The target is a bacterial EthD family reductase: MFKAFVFLKRKDGMSVEEFRSYYETTHALLGKRMLPNLKKYVRHYLNPVGDDGVDDMPYDVITELWFDDRADFDVGMAHISDPDNARIIGEDEENLFDRSAIRFVTVEDAETELDKGYTSQI

The starting binder is a nanobody: QLQLVESGGGLVQPGGSLRLSCEASGFTLSGVNAAWYRQAPGKQRELVAMIDSGDATYYADSVKGRFTISRDNAKNTVYLQMNSLRPEDTAIYYCAKRDDRSGRPYDYYWGKGTPVTVSS

Co-folded model of the target and the binder:
């Protein structure tokens, strides 16, 4: 599986509630339609754990996207970039995101084993 | 104004060769990701070959060993050498460049395409 994560900030003047509603009812459906080879599509809305006196969160949501491999990711990105699709998605992003803050990353997993198990069989 | 212009397409017999060219104006192709895509009638656009900013190359399995992507920085041009052409290679071929200034991986510049027909 090829995983991408997108760090996203709501556009200026939009409340968190408005942002979540628009993303779930409008943008997420558009994203599903634009990426037919997508295997997983999850929005992780961020809830600050700490000080409620500071509203300095750089992002409101981390969106998780899965593809079978890099080629499927690249084909999906090229599909969105087609001029007709790019206009549709770009107009929707202007309603929802600070587009200058959008950051796509891919990941390299490093996992620590937490359970040795109770069988010592080799 | 930023433009990508493809050339070198045409009609060729099976087993033949073509060299596609993509010339950029308004920006350089050196040090950036550039790619060739193709779209056959009734199919989705598919990645054919890519050359990254470090000149590493990637190919679709369907063209490996037959197609070669290259870059000529002096001419601001990216090439696709297509050998041992087959009827299934018939498509419109597009040059594309990702906008490296964007944090969005779907921000591309596209050429208008050059048609390739492989037929006897």
């Amino acid at each position: 599986m090829f995983k991408a994560f997108v760090f996203l900030k709501r556009k200026d003047g939009m409340s968190v509630e408005e942002f979540r509603s628009y993303y779930e009812t409008t943008h997420a459906l558009l994203g599903k339609r634009m990426l037919p080879n997508l295997k997983k599509y999850v929005r992780h809305y961020l809830n600050p754990v700490g000080d409620d006196g500071v509203d300095d969160m750089p992002y409101d949501v981390i969106t998780e996207l899965w593809f079978d491999d890099r080629a499927d990711f690249d084909v999906g990105m090229a599909h969105i970039s087609d001029p007709d699709n790019a206009r549709i998605i770009g107009e929707d992003e202007e309603n929802l995101f600070d587009r200058s803050a959008i950051r796509f990353v891919t990941v390299e997993d490093a996992e620590t084993e937490l359970d040795k198990g109770y069988t010592s069989q080799i | 104004q930023l433009q990508l212009v493809e050339s070198g397409g045409g009609l060729v017999q099976p087993g033949g060769s073509l060299r596609l060219s993509c010339e950029a104006s308004g920006f350089t192709l050196s040090g950036v990701n550039a790619a060739w895509y193709r779209q056959a009638p009734g199919k989705q656009r598919e990645l054919v070959a890519m050359i990254d900013s470090g000149d590493a190359t990637y190919y679709a399995d369907s063209v490996k060993g037959r197609f070669t992507i290259s870059r000529d920085n002096a001419k601001n041009t990216v090439y696709l050498q297509m050998n041992s052409l087959r009827p299934e290679d018939t498509a419109i071929y597009y040059c594309a460049k990702r906008d490296d200034r964007s944090g969005r991986p779907y921000d591309y510049y596209w050429g208008k395409g050059t048609p390739v027909t492989v037929s006897s």

The site is mostly helical, spanning target Phe73 to Asp84, plus Glu93, Arg99 and the loop-to-strand stretch from Ile102 to Phe104. The nanobody meets it with its CDR3 loop and framework residues Tyr37, Arg45 and Trp110. Numbering is sequential along each chain, without an antibody scheme. All structures and binding effects here come from computation, not experiment.

Q: Binder Pro105, in CDR3, rests against target Phe73, Met77 and Phe104. Is Pro105Tyr better, worse or equivalent?

A: Far worse than the start, by prediction. No reliable pose emerges, but proline's compact ring may suit this hydrophobic patch in a way tyrosine cannot.

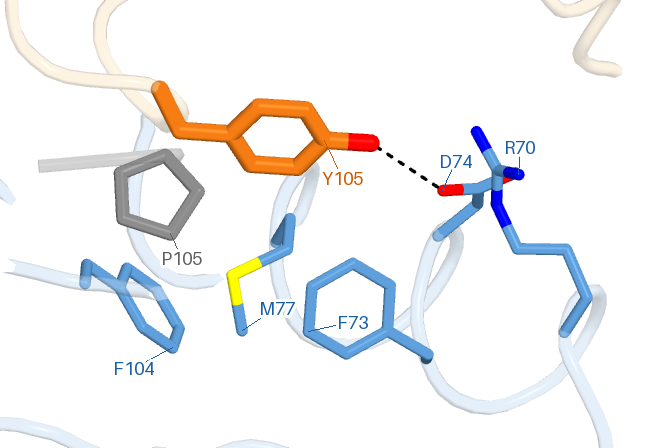
Pro105Tyr near target Phe73, Met77 and Phe104, with the old side chain gray, the new one orange and target residues blue. Only one of the repeated predictions is pictured each time, with dashes for its possible hydrogen bonds; only those that persist from model to model count as bonds in the text.

Q: Binder Tyr106, also in CDR3, touches target Met77, Ile80, Glu93 and Phe104, and hydrogen-bonds to Glu93. Which binds more strongly, Tyr106Met or the start?

A: The start, by a wide predicted margin. The variant's placement is uncertain. Methionine is hydrophobic, but probably cannot replace both an aromatic ring and a hydroxyl.

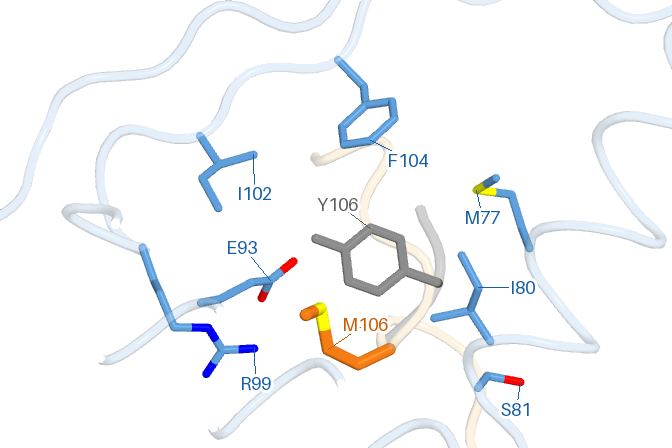
Tyr106Met overlaid on the earlier pose, near target Met77, Ile80, Glu93 and Phe104.

Q: Binder Gly103, in CDR3, only grazes target Ile102, Arg103 and Phe104. Does Gly103Pro count as a gain in binding?

A: Yes, a predicted gain, and it becomes the current lead. Proline brushes the same residues just as lightly, so contacts don't explain the result. It may stiffen the loop in a useful shape.

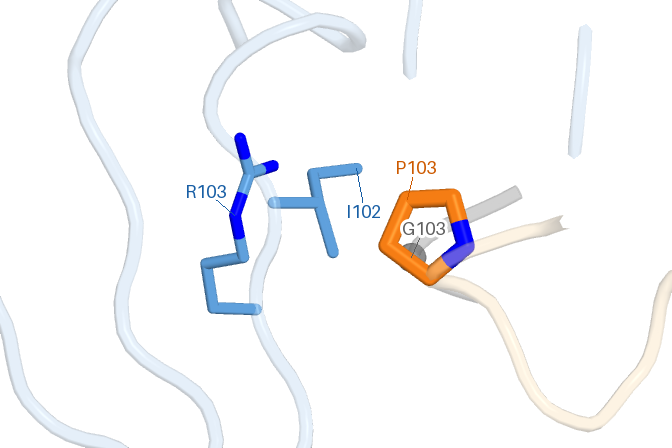
Gly103Pro beside target Ile102 and Arg103.

Q: Tyr106Arg replaces the binder ring that lies against target Met77, Ile80 and Phe104 and bonds to Glu93. Is it stronger than the current lead?

A: No, it is modelled as much weaker, with no dependable pose. Arginine could in principle pair with Glu93, but its charge likely suits the hydrophobic neighbours poorly.

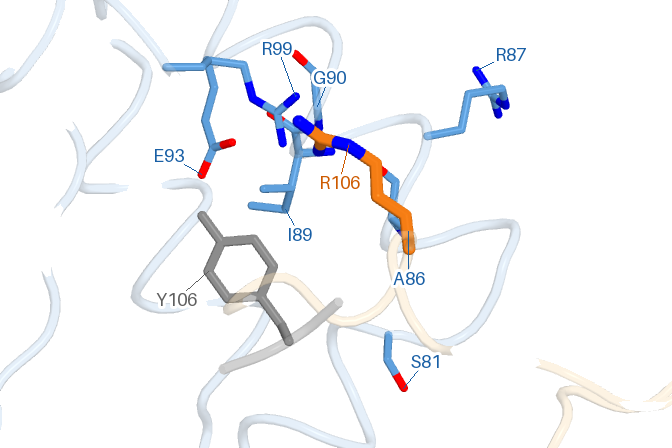
Tyr106Arg overlaid on the earlier pose, near target Ser81, Glu93 and Arg99.

Q: Pro105Phe changes the binder's contact with target Phe73, Met77 and Phe104. Should I worry about binding?

A: Yes, it is predicted to worsen sharply, and the pose is unresolved. Matching aromatic neighbours with an aromatic side chain apparently isn't enough.

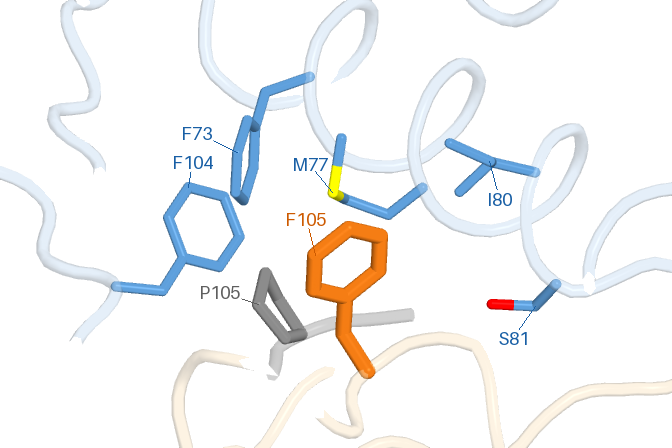
Pro105Phe among target Phe73, Met77, Ile80 and Phe104.

Q: True or false: Pro105Ser, putting a small polar residue where the binder meets target Phe73, Met77 and Phe104, strengthens binding.

A: False; computed binding is far weaker, with no trustworthy pose. Since a small residue also fails, crowding alone seems unlikely to explain this position.

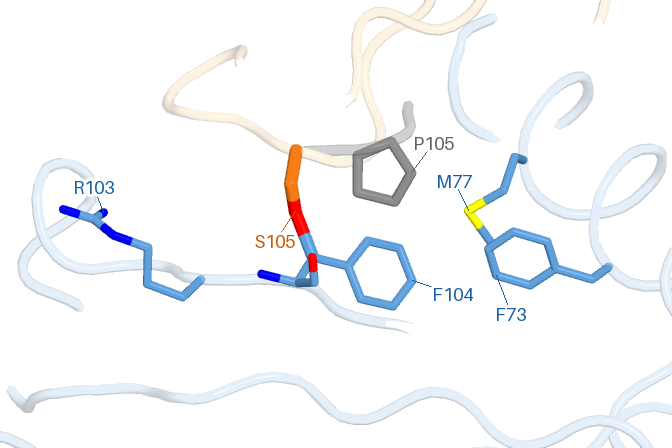
Pro105Ser with target Phe73, Met77, Arg103 and Phe104.

Q: Tyr106Ser keeps a hydroxyl where the binder touches target Met77, Ile80, Glu93 and Phe104. Better, worse or equivalent?

A: Much worse, in the prediction, and no clear pose forms. Serine is probably too short to reach Glu93 or cover the hydrophobic surface.

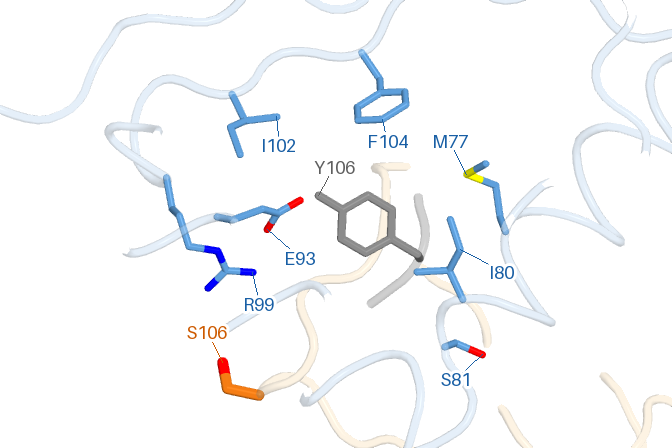
Tyr106Ser overlaid on the earlier pose, near target Met77, Ile80, Glu93 and Phe104.

Q: Binder Arg104, in CDR3, lies against target Ile102 and Arg99, hydrogen-bonding to the latter's backbone despite their like charges. Which binds more strongly, Arg104Ser or the current lead?

A: The current lead is predicted to be far stronger. Serine makes no lasting target contact, although binder Asn33 gains a hydrogen bond to target Asp74. Arginine's reach and backbone bond seem to outweigh any repulsion.

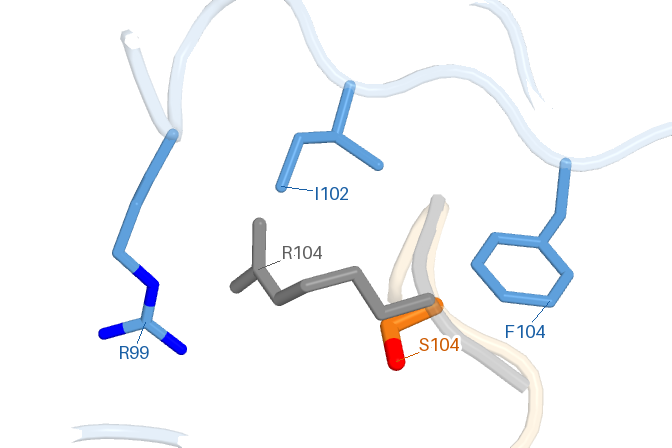
Arg104Ser beside target Arg99, Ile102 and Phe104.

Q: Pro105Asn offers an amide where the binder's proline touches target Phe73, Met77 and Phe104. Is this a gain-of-binding mutation?

A: No, a large loss is expected, and the binder cannot be placed with confidence. Asparagine likely sacrifices both nonpolar contact and proline's backbone constraint.

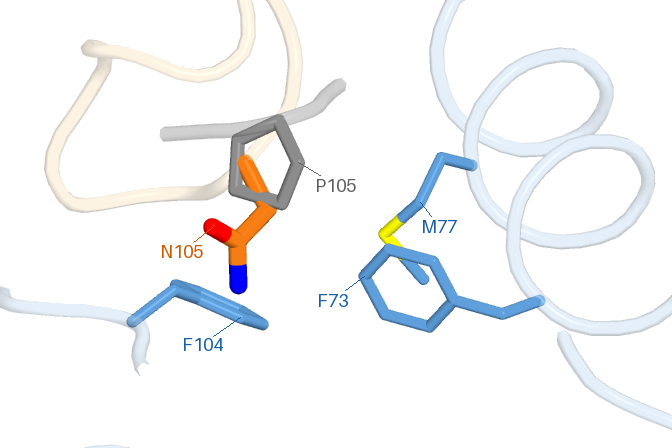
Pro105Asn overlaid on the earlier pose, near target Phe73, Met77 and Phe104.

Q: Binder Val32, in CDR1, has no consistent contact with the target. Is Val32Ser stronger than the current lead?

A: Yes, it is predicted to be stronger, and it joins Gly103Pro in the current lead. Ser32 makes no steady contact either, but neighbouring Asn33 gains a hydrogen bond to target Asp74. The benefit may be indirect, through how CDR1 sits.

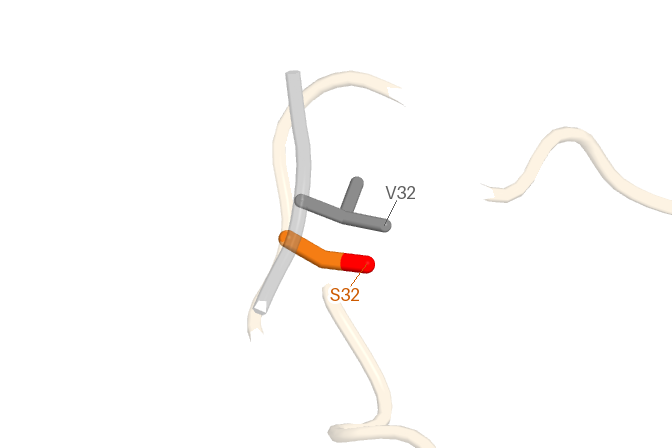
Val32Ser, with no target residue near enough to draw.

Q: With Ser32 in place, should I worry about Pro105Phe, at the binder's contact with target Phe73, Met77 and Phe104?

A: Yes, predicted binding again falls steeply, without a settled pose. The CDR1 change does not appear to loosen the demand for proline.

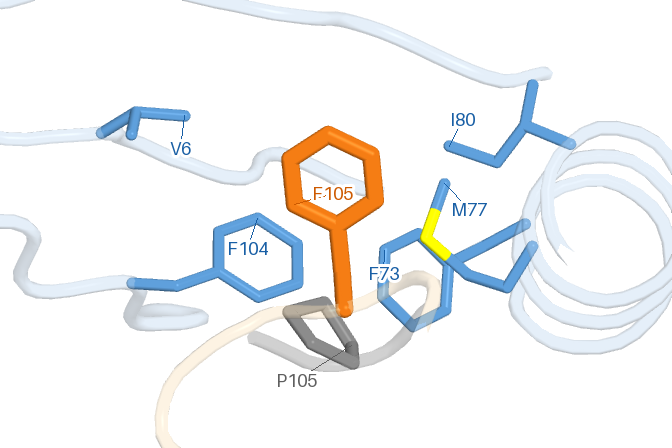
Pro105Phe near target Val6, Phe73, Met77 and Phe104.

Q: Binder Tyr58, in CDR2, leans on target Val75. True or false: Tyr58Phe strengthens binding.

A: False; modelled binding gets weaker. The ring still meets Val75, but binder Arg45 loses its salt bridge to target Asp82, and binder Arg98 comes near the like-charged target Arg70. Removing the hydroxyl may shift how the nanobody sits.

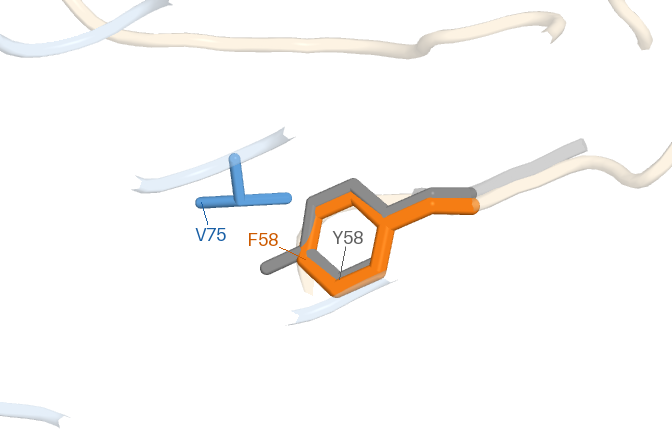
Tyr58Phe beside target Val75.

Q: Pro105Tyr, now made in the current lead, replaces the proline facing target Phe73, Met77 and Phe104. Better, worse or equivalent?

A: Far worse by prediction, as it is in the starting design. The pose remains doubtful, consistent with a local need for proline's shape.

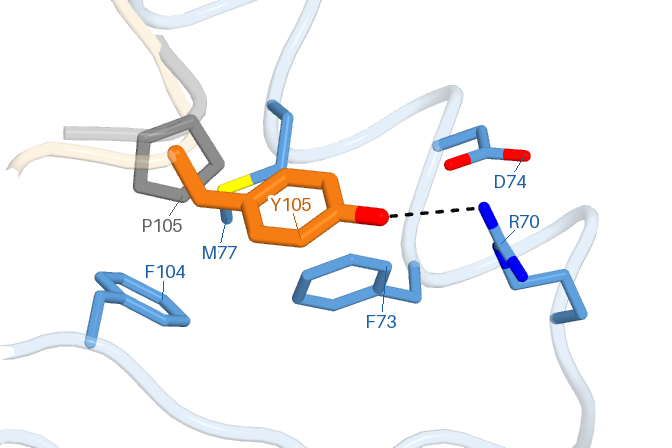
Pro105Tyr among target Arg70, Phe73, Met77 and Phe104.

Q: Binder Tyr108, in CDR3, covers target Ala78 and Ser81. Which binds more strongly, Tyr108Asp or the current lead?

A: The current lead, by a large computed margin. The variant has no convincing pose. Aspartate probably gives up broad contact with the helix while bringing a charge that is costly to bury.

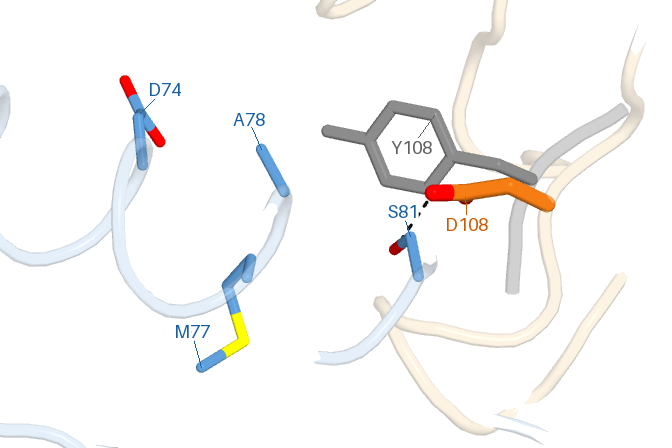
Tyr108Asp near target Asp74, Met77, Ala78 and Ser81.

Q: Binder Met50, in CDR2, touches target Asp74. Should Met50Phe be considered a gain in binding?

A: Yes, the prediction improves, and the current lead now carries Phe50 too. The ring touches both Asp74 and Val75 on the target, while binder Tyr37 loses a hydrogen bond to the backbone of target Ala78. The wider packing plausibly outweighs that loss.

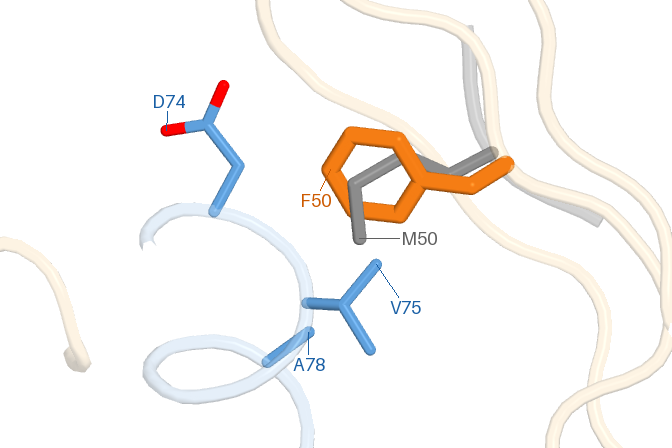
Met50Phe beside target Asp74, Val75 and Ala78.

Q: In the current lead, binder Pro103 sits against target Arg103. Is Pro103Tyr a stronger binder?

A: No, it is predicted to be far weaker, although tyrosine keeps that contact. Binder Tyr37 bonds to the backbone of target Ala78, which binder Phe50 now also touches. However, binder Arg45 loses a salt bridge to target Asp84, and binder Arg104 stops packing against target Arg99. This suggests proline's value lies in shaping the loop.

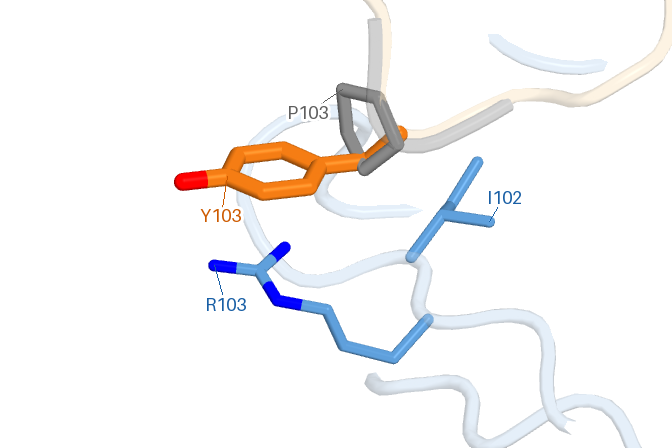
Pro103Tyr beside target Ile102 and Arg103.

Q: Binder Arg104 contacts target Ile102 and the like-charged Arg99, bonding to its backbone. Should I worry about Arg104Gln?

A: Yes, binding is expected to drop greatly. Glutamine only skims target Ile102 and Phe104. Binder Tyr106 also loses its packing against target Glu93, though binder Tyr37 gains contact with target Ala78. As with serine, removing the charge seems not to repay the lost contacts.

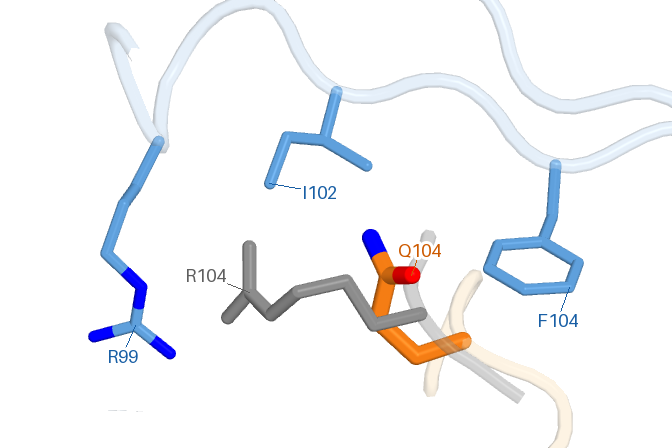
Arg104Gln near target Arg99, Ile102 and Phe104.

Q: True or false: Pro105Leu, keeping the binder aliphatic where it meets target Phe73, Met77 and Phe104, strengthens binding.

A: False; predicted binding is much weaker, with no reliable pose. Aromatic, polar and aliphatic replacements all fare badly, which points to proline's particular geometry.

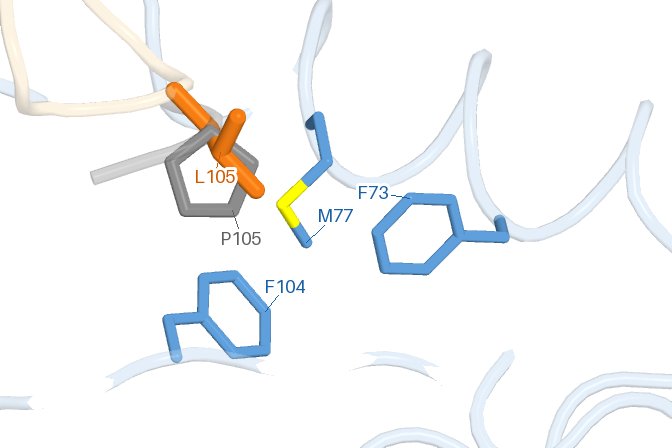
Pro105Leu with target Phe73, Met77 and Phe104.

The best design combines Val32Ser, Met50Phe and Gly103Pro, has a confidently modelled interface, and is predicted to bind far better than the start: QLQLVESGGGLVQPGGSLRLSCEASGFTLSGSNAAWYRQAPGKQRELVAFIDSGDATYYADSVKGRFTISRDNAKNTVYLQMNSLRPEDTAIYYCAKRDDRSPRPYDYYWGKGTPVTVSS

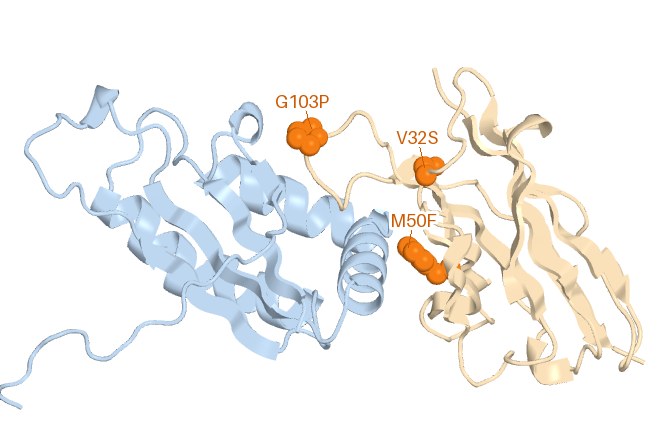
The final complex, with the target pale blue, the binder pale orange and the side chains changed from the start as orange spheres.

Against this target, the predictions favor an interface carried by CDR3. That means binder Pro105 on the target's Phe73, Met77 and Phe104 patch, with binder Tyr106 supplying both a ring and a hydrogen bond to target Glu93. Binder Arg104 provides the reach to target Arg99's backbone, and binder Tyr108 a broad ring over target Ala78 and Ser81. In the framework, Arg45 pairs with target Asp82 and Asp84, and Trp110 bonds to target Ser81, though no mutation tests either.

Around that core, the predictions favor a rigid proline at binder position 103, serine at 32, and phenylalanine at 50 with tyrosine at 58, both against target Val75. They argue against swapping out Pro105 or Tyr106, putting aspartate at 108, removing Tyr58's hydroxyl, or shortening Arg104 merely because a like charge sits nearby.